Researcher: The target is the DNA repair protein RadC from Alcaligenaceae, possibly a single domain of it: MNRPAVVRDFCISLLSHEVVEKCLLLLVNTRHQLIHHEEASRGTLNQTAVYPREIAATALRHNAWGVILAHNHPSGLAQPSLADIQLTQQLRRGLALLDIRLVDHIIVAGATAISLAELGKL

The starting nanobody, numbered sequentially along its chain, is: EVQLQASGGGFVQPGGSLRLSCAASGSSISTYIMGWFRQAPGKEREFVSAIDNDPSGNSYYADSVKGRFTISRDNSKNTVYLQMNSLRAEDTATYYCAPISLEASYDDPGYWGQGTQVTVSS

Computed backbone of the complex, before any changes:
Amino acid sequence: MNRPAVVRDFCISLLSHEVVEKCLLLLVNTRHQLIHHEEASRGTLNQTAVYPREIAATALRHNAWGVILAHNHPSGLAQPSLADIQLTQQLRRGLALLDIRLVDHIIVAGATAISLAELGKL
Amino acid sequence: EVQLQASGGGFVQPGGSLRLSCAASGSSISTYIMGWFRQAPGKEREFVSAIDNDPSGNSYYADSVKGRFTISRDNSKNTVYLQMNSLRAEDTATYYCAPISLEASYDDPGYWGQGTQVTVSS
């Protein structure tokens, strides 16, 4: 699997200057090319901010094969919190029941980004 | 599979302008979010700009080029453009175009092709 270096930098372009937590949904086709993105939530990212049903509905409207989550840490520290990891794993399980693949979760902090998939935390 | 050819590079003095083109063949790019990237000698390849696939869609820029570069697309010509104004010596690089995708790795030479050289010097 190719590393998501290009998608990481795109996420940085979208999120690096945000002063509040903001979560984006990125949609990919079967060739893993980005076909759509939109804001999923603002404010603290948690289970009340994003729902598998709503993500799946968006994915189906765009005929997406899979989804990527991206959010920023205004603190400047890219390291995922335990809450980030738990939310990601819950969303992946919920989306899988609907045949939607959660491909990755990208965390942006300033000019840096990390991939939870690369960290083995999906 | 889409084949991409970047062109329009050249030598220019600081403060000058160039317009790059990225012509696609093999398949349509109308559904892809497209990007421009660059690599200076001895440096890593970096993100420059991206454009949504919607005909009136948004454009995104790295901080280093914001306000000076403008990305655009013409889906009827299957082509993406980068208008570069107020060029500086640090803009000297080989410029590449590509879809935003998980498959894109900055160190995969088969993905990127040859690009087009831009040299800014007095």

Modeller: Every structure here, and every gain, loss or lack of change in binding, is computed rather than measured.

Researcher: What does Asn53Leu/Ile100Trp do to the nanobody?

Modeller: It is predicted to bind far worse, and no reliable complex emerges. In the starting design, CDR2's Asn53 hydrogen-bonds to the backbone of target Ile35, while CDR3's Ile100 sits against target Val6, Val7, Phe10 and Leu34. Leucine's side chain cannot hydrogen-bond and tryptophan may be too bulky, but their effects cannot be separated.

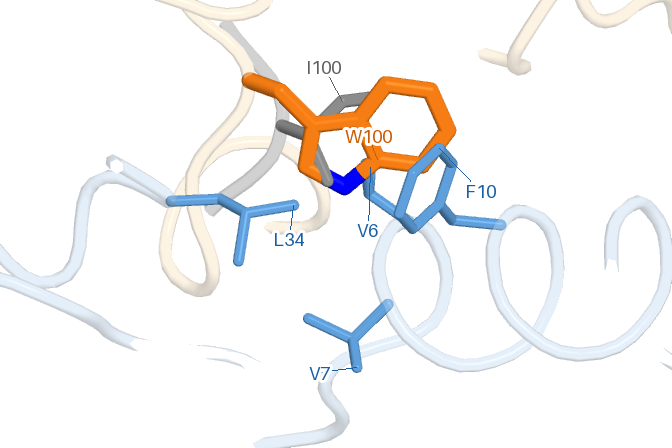
Ile100Trp beside target Val6, Val7, Phe10 and Leu34, with the old side chain gray, the new one orange and target residues blue. The close-ups each come from a single predicted structure, whose polar contacts are dashed; a bond that most other predictions lack is treated as absent in the text.

Researcher: And Asn53Leu/Pro99Thr?

Modeller: Predicted affinity is lower. Thr99 in CDR3 meets target Gln33 more fully than proline does, but Leu53 only grazes target Ile35, and binder Tyr106 loses contact with target Val6. The missing Asn53 hydrogen bond is a plausible cost, though losing proline's rigidity could also matter.

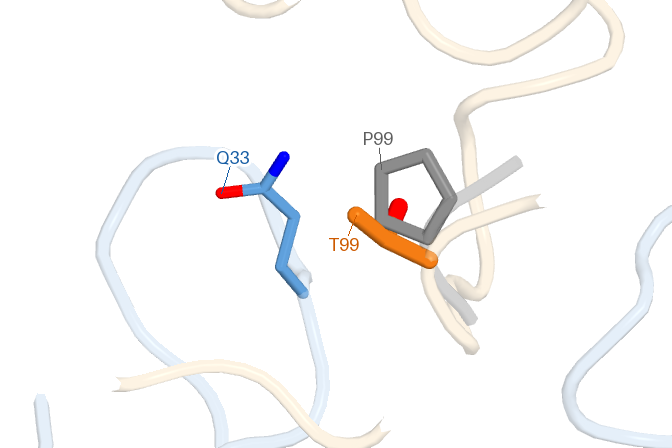
Pro99Thr with target Gln33.

Researcher: What about Ser101Phe/Leu102Asn in CDR3?

Modeller: That is predicted to be neutral. Phe101 keeps serine's contact with target Gln33, reaches target Val6 and forms a backbone hydrogen bond with target Val7. Asn102 gives up leucine's contact with target Val103 but adds a hydrogen bond to target His32. Binder Glu103 and Ala104 lose their contacts, so gains and losses may cancel. The starting design remains the current lead.

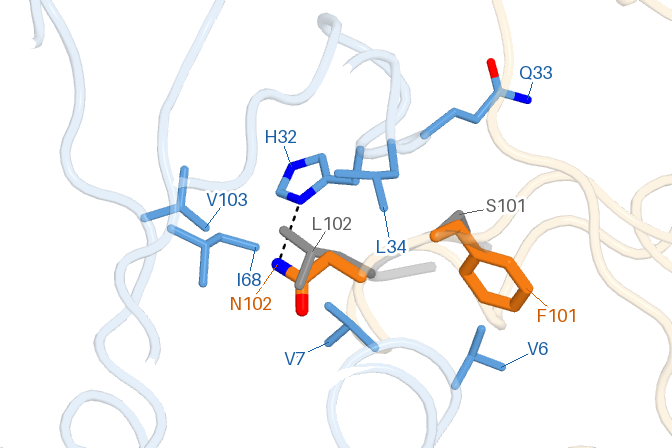
Ser101Phe/Leu102Asn among target Val6, Val7, His32, Gln33 and Val103.

Researcher: How does Ser101Tyr/Tyr106Leu fare?

Modeller: It underperforms in silico. Tyr101 adds a hydrogen bond to target Gln33, but Leu106 finds no lasting contact. The original CDR3 tyrosine lies against target Val6 and Asp9 and hydrogen-bonds to that aspartate, so its removal is the likelier cause.

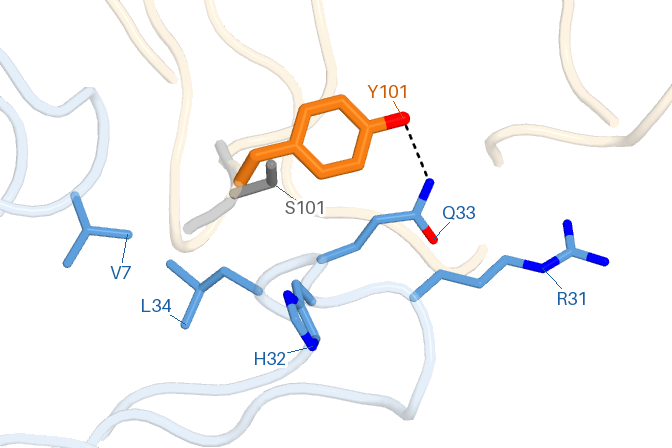
Ser101Tyr near target His32 and Gln33.

Researcher: What happens with Ile33Thr alone, in CDR1?

Modeller: The substitution is predicted to be deleterious. Ile33 touches target Phe10, Leu34 and His36, and pairs backbone to backbone with Leu34. Threonine preserves all of this except the His36 contact. Being smaller and more polar, it probably covers this largely hydrophobic surface less well.

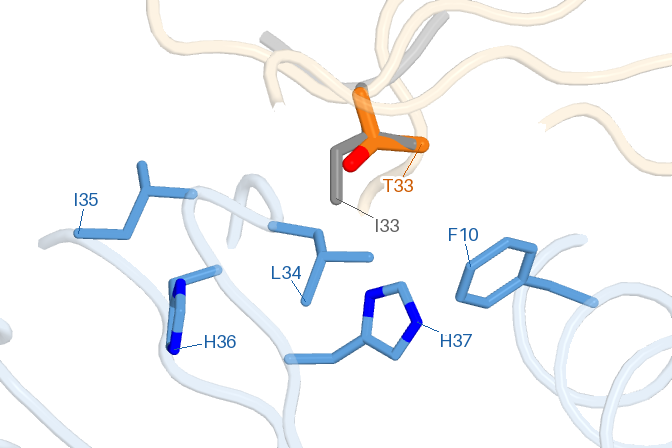
Ile33Thr with target Phe10, Leu34 and His36.

Researcher: And Ile100Val/Ala104Arg?

Modeller: This pair is predicted to weaken binding. The shorter Val100 retains target Phe10 and Leu34 but no longer reaches Val6 or Val7. Ala104 rests on target Val6, whereas arginine merely brushes target Arg3 and Ala5. Hydrogen bonds from binder Ile33 and Glu103 also disappear. Both substitutions uncover Val6, and either could be responsible.

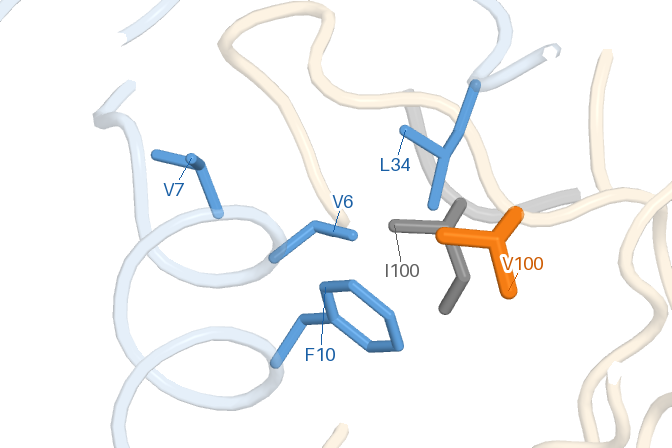
Ile100Val with target Val6, Val7, Phe10 and Leu34.

Researcher: What does Ile100Leu/Ser105Ala give?

Modeller: The variant is predicted to bind worse. Leu100 also loses target Val6 and Val7, while position 105 is marginal to the interface with either residue. Binder Ile33 loses target Phe10 and its backbone bond to Leu34, and Asn53 loses its bond to target Ile35. Since leucine and isoleucine are the same size, shape seems to matter at 100, although the substitution is not isolated.

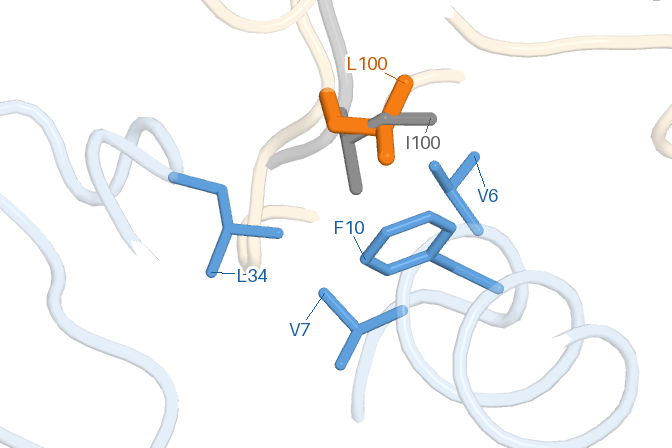
Ile100Leu against target Val6, Val7, Phe10 and Leu34.

Researcher: How about Asp52Glu/Tyr106Phe?

Modeller: Predicted affinity is much lower, with no dependable binding arrangement. CDR2's Asp52 hydrogen-bonds to target His37, and the longer glutamate may misplace its carboxylate. Phenylalanine lacks the hydroxyl that probably links Tyr106 to target Asp9. Either change, however conservative it looks, could contribute.

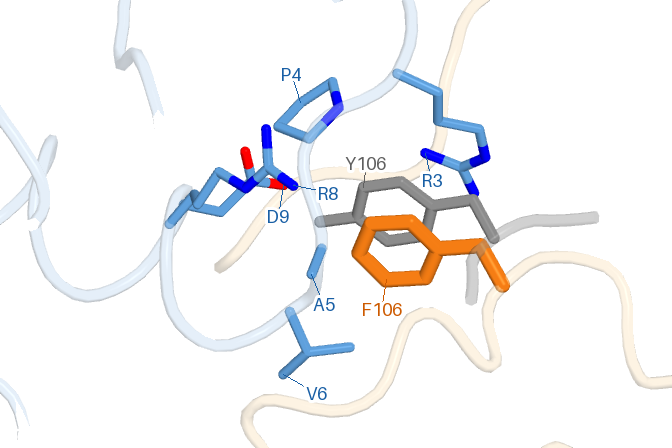
Tyr106Phe near target Val6 and Asp9.

Researcher: What is the effect of Ser101Ile/Glu103Asp?

Modeller: It is predicted to strengthen binding, and becomes the current lead. Position 101 shifts from target Gln33 to His32, and Asp103 still touches His32 but without glutamate's hydrogen bond. Binder Leu102 trades side-chain contact with His32 for target Leu26, Val28 and Leu34, while binder Ile33 and Ile100 lose target Phe10 and Val6, respectively. Better hydrophobic burial of Leu102 may outweigh those losses, but neither substitution can claim the credit alone.

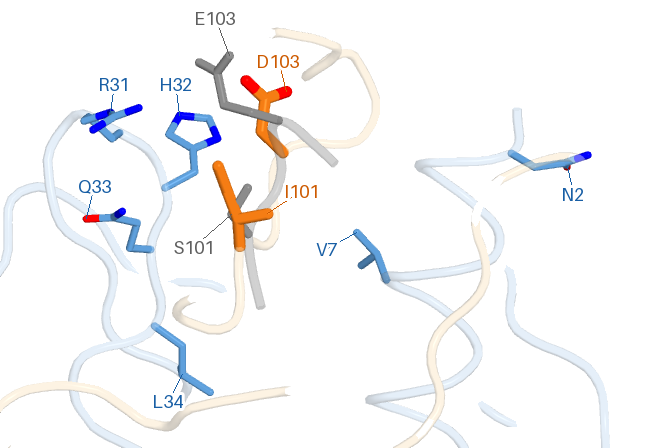
Ser101Ile/Glu103Asp around target His32 and Gln33.

Researcher: On that background, what does Tyr111Trp do?

Modeller: It underperforms the current lead in silico. Tyr111, at the end of CDR3, hydrogen-bonds to target Gln33, whereas tryptophan hardly reaches it. The larger ring apparently cannot replace a well-placed hydroxyl.

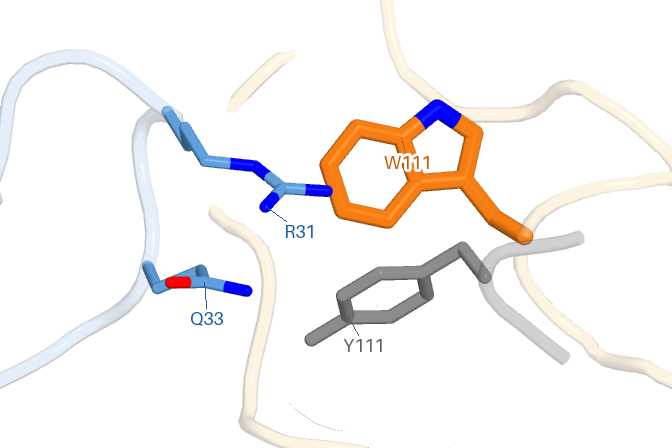
Tyr111Trp with target Arg31 and Gln33.

Researcher: And Tyr32Ile/Ile101Thr?

Modeller: This is predicted to be beneficial, so both substitutions are carried forward. CDR1's Tyr32 only skims target Asn29, Gln33 and Leu34 by this stage, while isoleucine settles against Gln33. Thr101 exchanges isoleucine's packing on target His32 for hydrogen bonds to the backbones of target His32 and Val7. Binder Ile100 and Trp112 regain target Val6, though Leu102 loses its recently gained hydrophobic contacts. The loops may be seated better, with each substitution's share unknown.

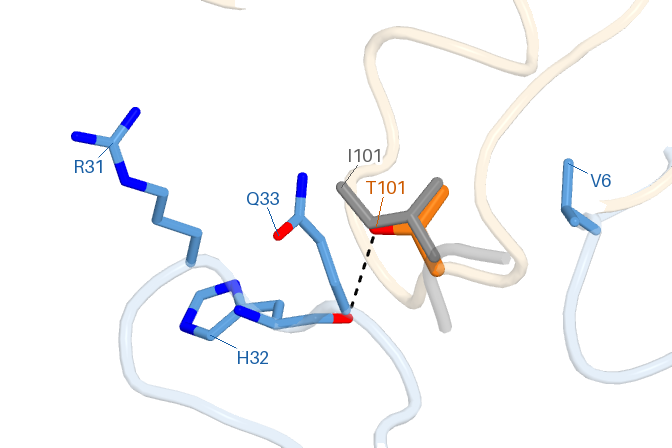
Ile101Thr near target Val6, His32 and Gln33.

Researcher: What if Thr101Ser/Asp103Glu restores the starting residues there?

Modeller: Predicted affinity is about the same, and the current lead stays. Ser101 returns to target Gln33 and loses threonine's hydrogen bonds. Glu103 packs and hydrogen-bonds with target His32, which Asp103 scarcely meets in the current lead. The two pairings look like comparable ways of holding this target loop.

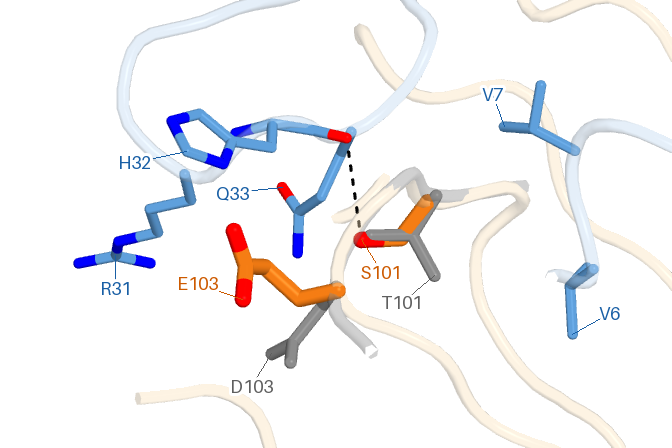
Thr101Ser/Asp103Glu with target Val7, His32 and Gln33.

Researcher: How does Ile32Thr/Leu102Phe compare?

Modeller: It is predicted to be neutral and is not kept. Thr32 contacts target Gln33 as isoleucine does. Phe102 retains target Ile68, Val103 and the backbone bond to His32, loses Val7, and adds packing with Pro4, Val28, His32 and Trp65. Binder Asp107 loses target Arg3. The ring evidently fits, but its wider contact brings no net gain in this pairing.

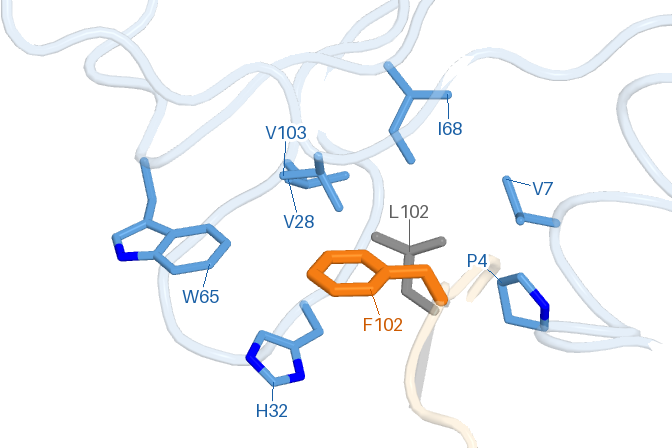
Leu102Phe among target Pro4, Val28, His32, Trp65, Ile68 and Val103.

Researcher: What about Ile32Phe/Asp52Trp?

Modeller: Binding is predicted to be far weaker, and the complex cannot be placed with confidence. The substitutions put large rings where Ile32 meets target Gln33 and Asp52 hydrogen-bonds to target His37. Because the earlier leads accommodate tyrosine at 32, Trp52 is the stronger suspect.

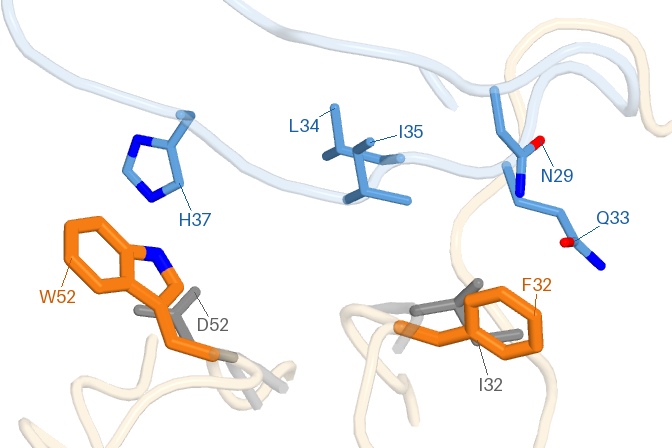
Ile32Phe/Asp52Trp near target Gln33, Ile35 and His37.

Researcher: And Leu102Tyr?

Modeller: It outperforms the current lead in silico and replaces it. Tyrosine keeps leucine's contacts with target Val7, Ile68 and Val103 and the backbone bond to His32, and also touches and hydrogen-bonds to target Asp104. Binder Asp63 loses its hydrogen bond to target His17. Phenylalanine, tested alongside Ile32Thr, gives no gain, which suggests that the hydroxyl makes the difference.

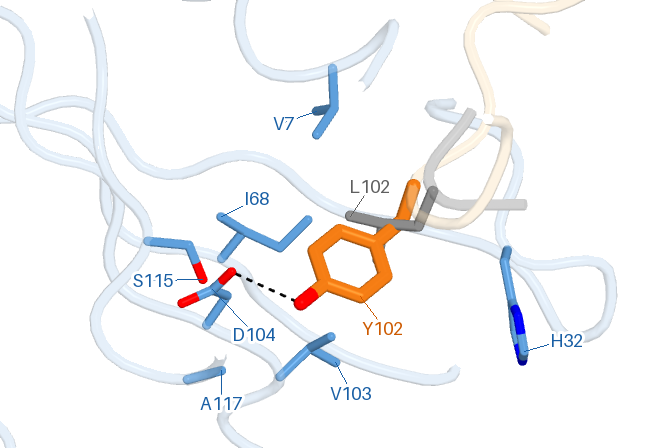
Leu102Tyr with target Val7, His32, Ile68, Val103 and Asp104.

Researcher: Which design is best overall?

Modeller: The one carrying Tyr32Ile/Ser101Thr/Leu102Tyr/Glu103Asp, which has a confidently modelled interface and is predicted to bind far better than the start: EVQLQASGGGFVQPGGSLRLSCAASGSSISTIIMGWFRQAPGKEREFVSAIDNDPSGNSYYADSVKGRFTISRDNSKNTVYLQMNSLRAEDTATYYCAPITYDASYDDPGYWGQGTQVTVSS

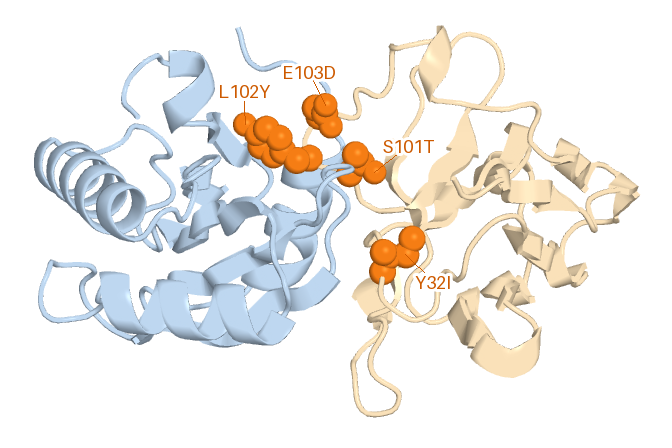
The final complex, with the target pale blue, the binder pale orange and the side chains that differ from the start as orange spheres.

Researcher: So what does this target want from a binder?

Modeller: The predictions favor hydrophobic cover over target Val6, Phe10 and Leu34. Isoleucines at binder 33 and 100 supply it and pair with the Leu34 backbone, supported by Ala104 and framework Phe37, Ala50, Tyr60 and Trp112.

Around that core, they favor accurately placed polar groups: binder Asp52 and Tyr60 for target His37, Asn53 for the Ile35 backbone, and Tyr106 for Asp9. At binder 102, tyrosine does best, combining hydrophobic packing with a hydrogen bond to target Asp104. Binder 32, 101 and 103, near target His32 and Gln33, are more tolerant, with isoleucine, threonine and aspartate in the best design.

The predictions argue against threonine at binder 33 and tryptophan at 111. They also discourage replacing Asp52, Asn53, Ile100 or Tyr106, even conservatively, although that evidence comes only from paired substitutions.